# Exploring a minibinder's interface with a Musa troglodytarum resistance protein

The target is a resistance protein from Musa troglodytarum, possibly a single domain of it.

Target sequence: MNEWVTTHPSIQLLLQGDAKSDIFELQLRKFKFYGDGGTFRSLRSLIFSEMLMLERWMKAKGEGAMFPRLGRLMLIQCPKFKELHVRLPSQWRLTLSVWLNNDKLLSSEFVGWQNLEGVGWLEISGCEELRCLPPGLMHLESLEWLEISRCNNLIALPDWLAQLKSLVYLTVRDCTRLSFIPERLKPSSHSNYRIEGCPKLQL

Starting minibinder sequence: GERQALADKITVKLLLLEAYHAIMNDPDPDEDNERYMQQLFDLVDESEVKPAEEMMPRIRANIADFRELKA

Backbone model:
């Protein structure tokens, strides 16, 4: 069961009282996130931090997007988050930062990569559970920058990653077990591909 | 302490992401957008090794400079 057991006072305060803030952070133990009829017209950044029981982000009832100007999403330690049923804005470049344990998001179980099609910068940092990138990332047709740092069980970047024609920037940092990347993604004088701190990787 | 160090890292990242948004979602991109993307690419690397107290004002200034340039 991942339904919201009680309305958290901090959520109500943030949702009601700060419609003009461009940053909103949630820190809850149990969470099924609903857009309950409100629209946050000014909110540009949303941070889910330590949502240890969050499994699903559900569609809002009614019309209109809850976060029409959302540009930045951070997921920090949301290990059970596995379903995104809300299309996030795709008329501009979004950023998605995935820090620490986000096991379900970074697995084949995640449903909703098509709802993140506007992501232009994906950062994956400190995700010890990550062994290979999920193929659902191929839905990110606007992805221009992939940044992977300190993912110490990641063994290889997959061949399909080289097929993302939008990928202009690649940063790979401190991935201690990474031993293979596709030839097309190796640094060269004509690319903005930076790879450092990966001792098992031959370039 | 540790909580402040994490909060500082989040703040630095949010600033870097704000810079990305300003540059990449500019409706009239030109060679300045490319130049500022290279600066952002470098700031991301520097933020991995330099303290947040140094990086936050630098990133804020970078964002402000870009917005003034495009005004």
């Amino acid at each position: 069961m991942n339904e919201w057991v009680t309305t958290h006072p901090s959520i109500q305060l943030l949702l009601q009282g700060d419609a003009k803030s461009d940053i909103f952070e949630l820190q809850l133990r149990k969470f099924k996130f609903y857009g309950d009829g409100g629209t946050f017209r000014s909110l540009r950044s949303l941070i889910f931090s330590e949502m240890l029981m969050l499994e699903r982000w559900m569609k809002a009832k009614g019309e209109g997007a809850m976060f029409p100007r959302l540009g930045r999403l951070m997921l920090i330690q949301c290990p059970k988050f596995k379903e995104l049923h809300v299309r996030l804005p795709s008329q501009w470049r979004l950023t998605l930062s995935v820090w620490l344990n986000n096991d379900k998001l970074l697995s084949s179980e995640f449903v909703g990569w098509q709802n993140l099609e506007g992501v232009g910068w994906l950062e994956i940092s400190g995700c010890e559970e990550l062994r290979c990138l999920p193929p659902g990332l191929m839905h990110l047709e606007s992805l221009e920058w992939l940044e992977i740092s300190r993912c110490n069980n990641l063994i290889a970047l997959p061949d399909w990653l080289a097929q993302l024609k939008s990928l202009v920037y690649l940063t790979v940092r401190d991935c201690t077990r990474l031993s293979f990347i596709p030839e097309r993604l190796k640094p060269s004088s004509h690319s903005n591909y930076r790879i450092e701190g990966c001792p098992k990787l031959q370039l | 302490g540790e909580r402040q160090a994490l909060a500082d890292k989040i703040t630095v990242k949010l600033l870097l992401l704000e810079a990305y948004h300003a540059i990449m979602n500019d409706p009239d991109p030109d060679e300045d957008n490319e130049r500022y993307m290279q600066q952002l690419f470098d700031l991301v690397d520097e933020s991995e090794v330099k303290p947040a107290e140094e990086m936050m004002p630098r990133i804020r200034a970078n964002i402000a400079d870009f917005r003034e340039l495009k005004a």

All structures here are modelled, so every effect on binding is a prediction, not a measurement.

## Side chains along the two helices

The starting design is the first template. Its Leu14, in helix 1, rests on the target's Ile47 and Met74, and its Leu40, in helix 2, on Trp145. Is binding worse or better with Leu14Phe and Leu40Met?

Prediction: Much worse, so the template stays. Phe14 adds the target's Ser45 and Met40 adds Trp121, with the old contacts intact. The contacts do not explain the loss, and either replacement could be responsible.

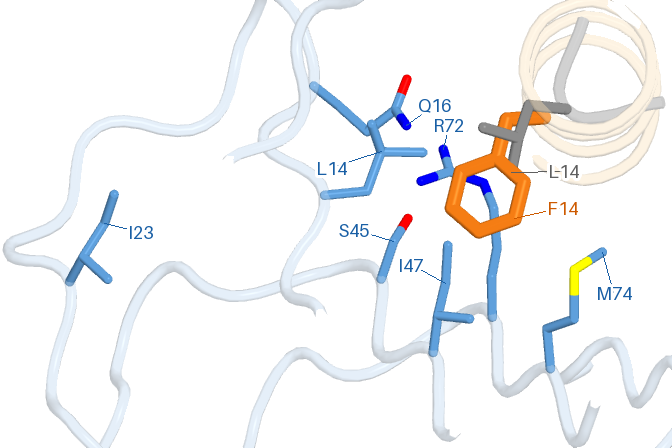
Leu14Phe beside the target's Ser45, Ile47 and Met74, with the old side chain gray, the new one orange and target residues blue. The close-ups each come from a single predicted structure, whose polar contacts are dashed; the text goes by what most predictions agree on, which may be fewer bonds.

The binder's Leu6, early in helix 1, lies against the target's Trp99. After Leu6Met, how well does this binder bind?

Prediction: Probably about as well as before, and the mutant is set aside. Methionine covers the same tryptophan, suggesting that either hydrophobic side chain serves.

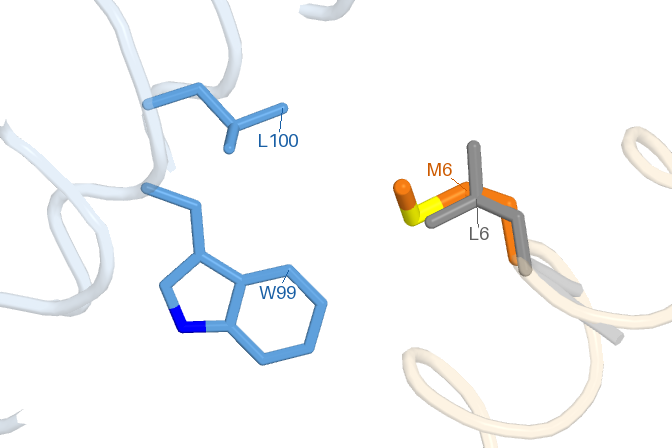
Leu6Met near the target's Trp99 and Leu100.

The next mutant pairs Leu6Met, at the target's Trp99, with Leu16Gln. Leu16, in helix 1, only grazes the target's Trp121. Gain, loss or no change?

Prediction: Gain, and this mutant becomes the template. Met6 stays on Trp99, while Gln16 settles against Trp121. Since Leu6Met alone is neutral, the benefit probably comes from glutamine, which can lie along an aromatic ring while its amide stays hydrated.

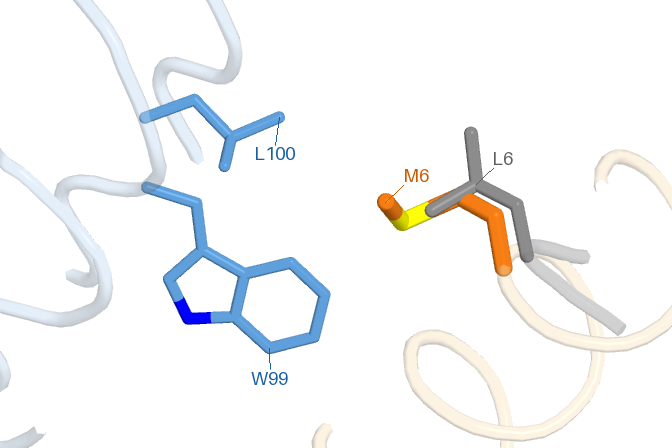
Leu6Met with the target's Trp99 and Leu100.

The binder's Gln16 now touches the target's Trp121, and its Gln38, in helix 2, hydrogen-bonds to Asn192. Is the Gln16Asp, Gln38Asn mutant predicted to bind more strongly?

Prediction: No, it appears to bind far more weakly and is dropped. No reliable bound arrangement emerges, so its contacts are unknown. Both side chains are shorter and one gains a charge, but their effects cannot be separated.

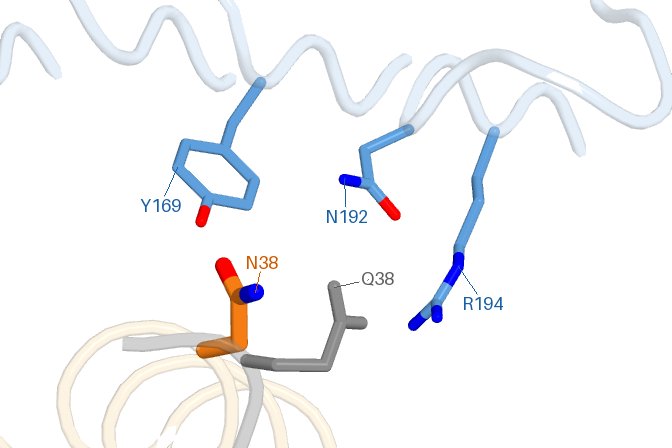
Gln38Asn, laid onto the earlier design's pose, near the target's Tyr169, Asn192 and Arg194.

## Around the target's Arg150 and Arg173

In helix 2, Val44 contacts the target's Trp121 and Trp145. The binder's Glu48 forms a salt bridge with Arg150, leans on Arg173 and sits near the like-charged Glu123. Is binding worse or better with Val44Ile and Glu48Val?

Prediction: Much worse, and neither is kept. Ile44 touches both tryptophans and Val48 still meets Arg173, but the Arg150 bridge is gone. That loss or crowding at position 44 may outweigh a salt bridge gained between the binder's Glu18 and the target's Arg72.

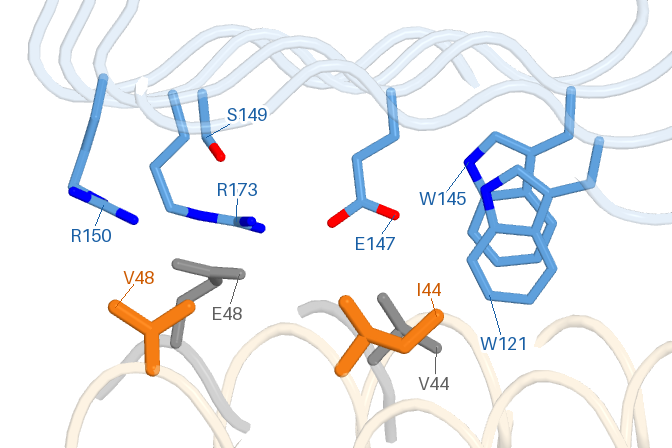
Val44Ile and Glu48Val among the target's Trp121, Trp145, Arg150 and Arg173.

Lys13, in helix 1, lies across the target's Met74 and Trp99 and pairs with Glu123 and Glu147, while the binder's Glu48 pairs with Arg150. After Lys13Asn and Glu48Tyr, how well does this binder bind?

Prediction: Probably less well than before, so the template stands. Asn13 keeps the hydrophobic contacts and hydrogen-bonds to Glu123. Tyr48 hydrogen-bonds to Glu147 and touches Ser149, Thr171 and Arg173. These neutral contacts may be poor substitutes for the salt bridges lost at both positions.

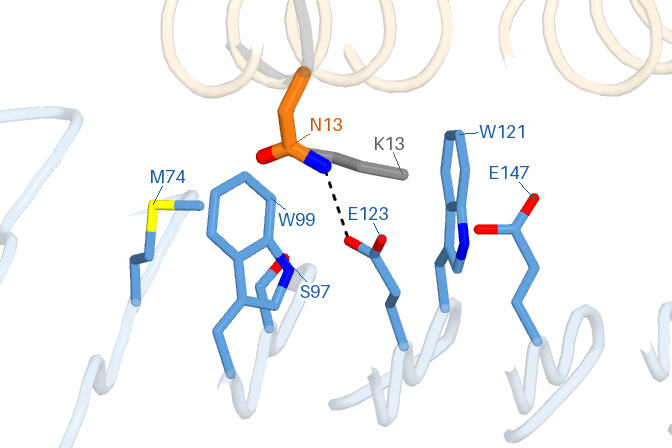
Lys13Asn near the target's Met74, Trp99, Glu123 and Glu147.

## Beside the target's aromatic residues

The binder's Leu17, midway along helix 1, sits against the target's Arg72, Thr95 and Trp121. Gain, loss or no change from Leu17Phe?

Prediction: Gain, and Phe17 joins the template. It keeps those partners and reaches Ser97, while the binder's Leu14 now also rests on Arg72. The broad ring probably fills this site more completely and suits the flat faces of arginine and tryptophan.

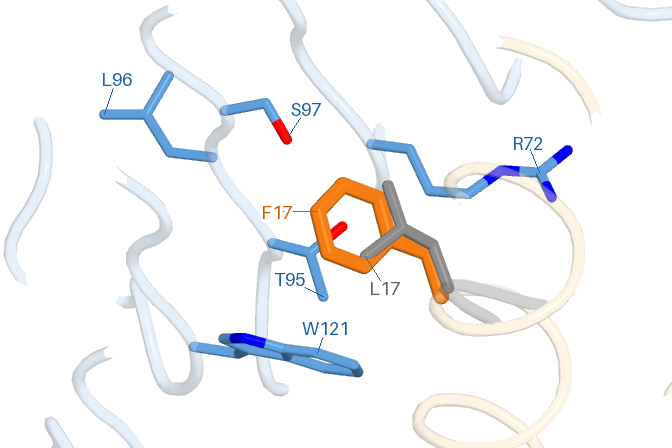
Leu17Phe among the target's Arg72, Thr95, Ser97 and Trp121.

Phe41, in helix 2, contacts the target's Trp145, Tyr169, Asn192 and Arg194. Is the Phe41Met mutant predicted to bind more strongly?

Prediction: Yes, it appears to, and it becomes the template. Met41 gives up only Asn192. New hydrogen bonds link the binder's Glu34 to Tyr169, its Gln38 to Arg194 and its Met24 backbone to Arg93. A slimmer, flexible side chain may let the helices seat more closely.

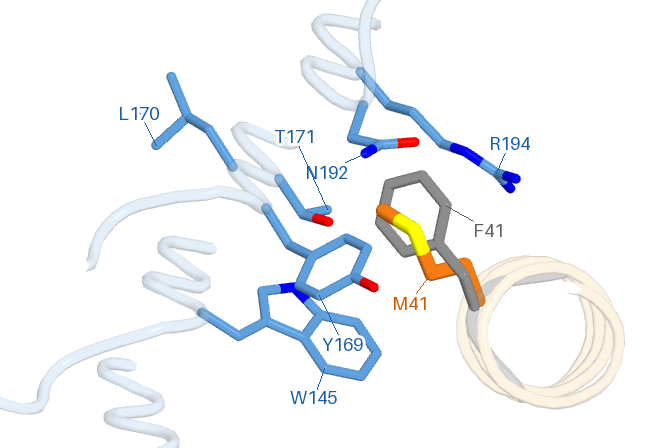
Phe41Met beside the target's Trp145, Tyr169, Asn192 and Arg194.

One helical turn away, the binder's Met37 lies on the target's Trp145 and Tyr169. Is binding worse or better with Met37Asp?

Prediction: Worse, and methionine stays. Asp37 touches and hydrogen-bonds to Tyr169 but loses Trp145, and the hydrogen bonds from the binder's Met24 and Glu34 disappear. A short, charged side chain is probably a poor cover for these rings.

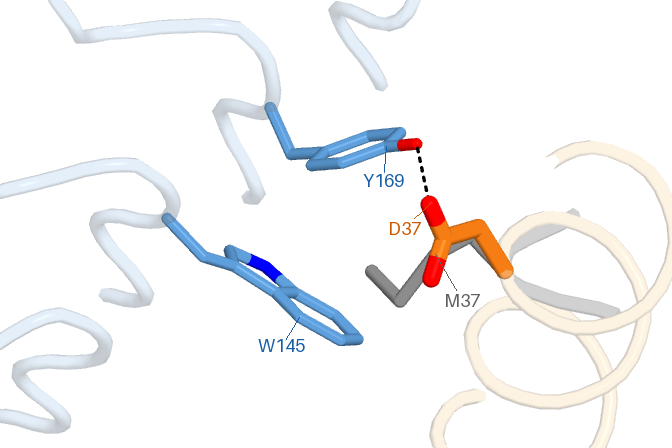
Met37Asp near the target's Trp145 and Tyr169.

## Polar contacts

Asp45, in helix 2, makes salt bridges with the target's Arg173 and Arg194. After Asp45Thr, how well does this binder bind?

Prediction: Probably about as well as before, so the template is unchanged. Thr45 only brushes Arg173 and Glu196, and the binder's Glu48 loses its own bridge to Arg173. These ion pairs may barely repay the cost of shedding water.

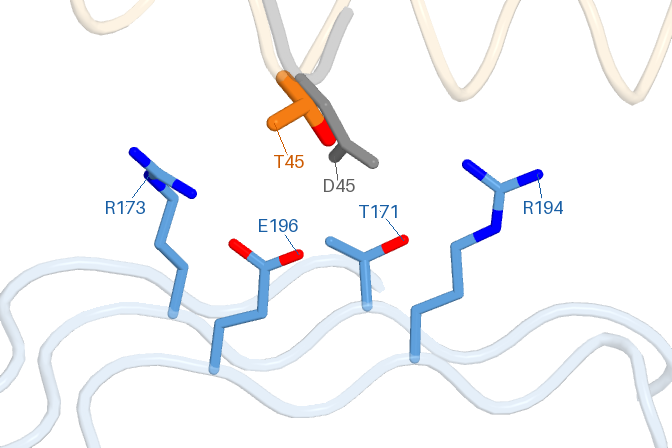
Asp45Thr near the target's Arg173, Arg194 and Glu196.

Tyr20, in helix 1, nestles among the target's Arg93, Thr95, Gly120 and Trp121, hydrogen-bonding to Glu144 and the Gly120 backbone. Gain, loss or no change from Tyr20Phe?

Prediction: No change, and tyrosine is retained. Phe20 loses both hydrogen bonds but keeps the packing and adds Trp145. The ring seems to matter more than the hydroxyl, though the added contact may compensate.

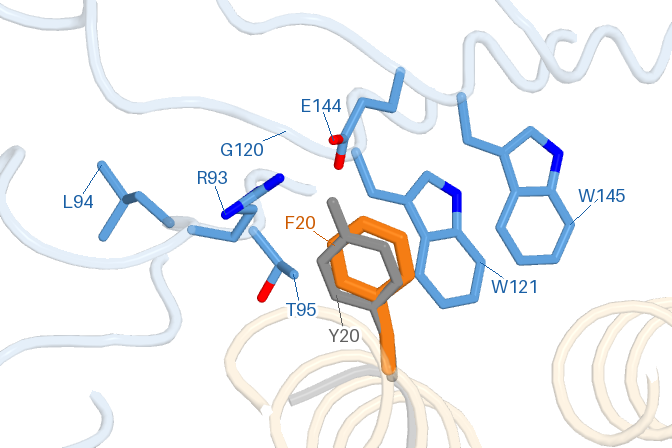
Tyr20Phe among the target's Arg93, Gly120, Trp121, Glu144 and Trp145.

Asn25, late in helix 1, hydrogen-bonds to the backbone of the target's Arg93. Is the Asn25Asp mutant predicted to bind more strongly?

Prediction: No, it appears comparable and is not adopted. Asp25 keeps that bond, touches Trp92 and forms a salt bridge with Arg93. Water may compete too well at this loop for the extra charge to pay.

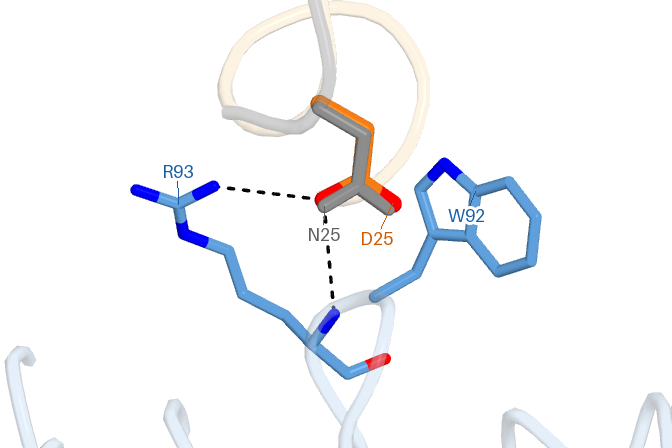
Asn25Asp beside the target's Trp92 and Arg93.

Glu34, early in helix 2, hydrogen-bonds to the target's Tyr169. Is binding worse or better with Glu34Asp?

Prediction: Neither; it is essentially unchanged, and Glu34 stays. The shorter Asp34 makes no lasting contact with the target, so this hydrogen bond probably explains little of the gain from Phe41Met.

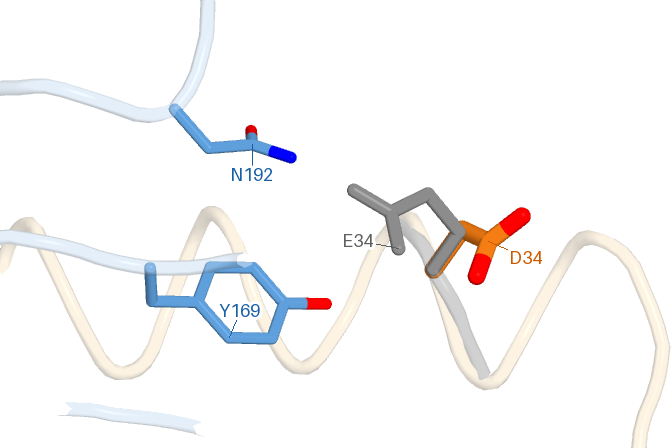
Glu34Asp near the target's Tyr169 and Asn192.

The template's Asp45 still bridges the target's Arg173 and Arg194. After Asp45Ala, how well does this binder bind?

Prediction: Probably about as well as before, and the template remains. Ala45 scarcely reaches Arg173, and the binder's Glu48 again loses its bridge to that arginine. Together with the threonine mutant, this suggests that position 45 needs no charge.

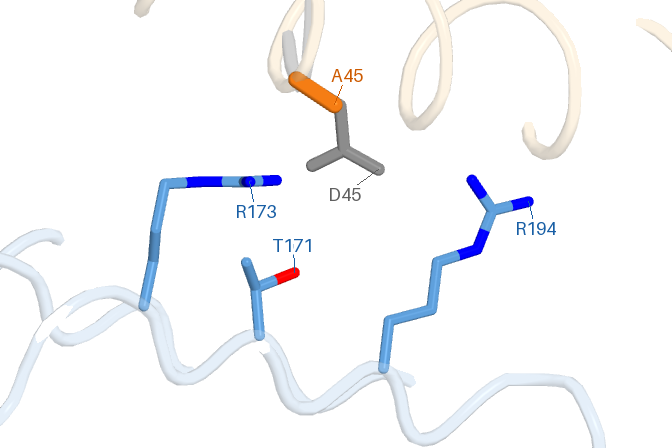
Asp45Ala near the target's Thr171, Arg173 and Arg194.

## The target's strands and the Arg93 loop

Met24, in helix 1, rests on the target's Arg93 and hydrogen-bonds to it through the backbone. The binder's Val44 touches Trp121 and Trp145. Gain, loss or no change from Met24Tyr and Val44Tyr?

Prediction: A large loss, and both are discarded. Tyr24 touches Arg93 and Glu144 but lacks the backbone bond. Tyr44 keeps Trp145 but leaves Trp121, reaching Thr171 and hydrogen-bonding to Glu147 and Ser149. Both mutants that enlarge position 44 fare badly, which hints at limited room, but each carries another replacement.

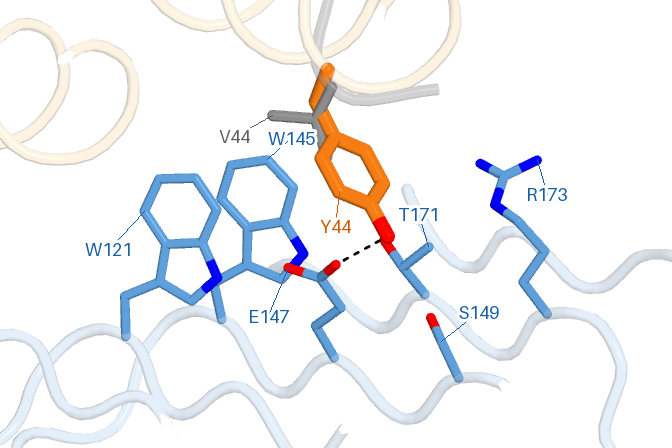
Val44Tyr among the target's Trp121, Trp145, Glu147, Ser149 and Thr171.

The binder's Lys13 lies on the target's Met74 and Trp99 and pairs with Glu123 and Glu147. Its Asp42, in helix 2, pairs with Arg194. Is the Lys13Ile, Asp42Glu mutant predicted to bind more strongly?

Prediction: No, it appears to bind far more weakly and is not kept. Ile13 holds the hydrophobic contacts but cannot pair with the glutamates, and Glu42 finds no stable partner. The binder's Met24 also loses Arg93, and its Glu34 loses Tyr169. As with Lys13Asn, removing the positive charge is a plausible cause, but it is not isolated.

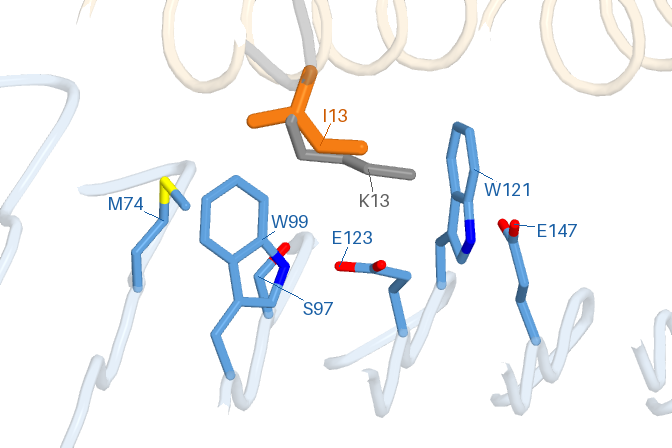
Lys13Ile near the target's Met74, Trp99, Glu123 and Glu147.

## The whole interface

The best design carries Leu6Met, Leu16Gln, Leu17Phe and Phe41Met. Its interface is modelled with confidence, and it is predicted to bind far better than the starting design.

Its sequence: GERQAMADKITVKLLQFEAYHAIMNDPDPDEDNERYMQQLMDLVDESEVKPAEEMMPRIRANIADFRELKA

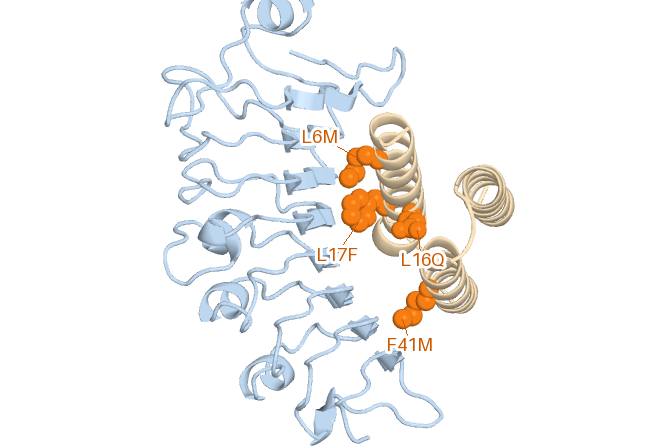
The final complex, with the target pale blue, the binder pale orange and side chains that differ from the start as orange spheres.

The predictions favor two helices that cover the target's aromatic residues with well-fitted side chains. On helix 1, they favor phenylalanine at 17 against the target's Arg72 and Trp121, and probably glutamine at 16. Position 20 accepts tyrosine or phenylalanine, and position 6 leucine or methionine. The binder's Ile10 and His21, never varied, contact the target's Trp99 patch and Arg93 loop respectively. On helix 2, methionine is favored at both 37 and 41, over the target's Trp145 and Tyr169.

Evidence from paired replacements is less certain. It supports keeping Lys13 for the target's Glu123 and Glu147, Glu48 for its Arg150, and a compact valine at 44. It also cautions against enlarging Leu14 while changing Leu40, or shortening Gln16 and Gln38 together.

Polar contacts at binder positions 25, 34 and 45 appear to offer latitude. The predictions argue against a short, charged residue at 37, and against adding bulk merely to touch more of the target.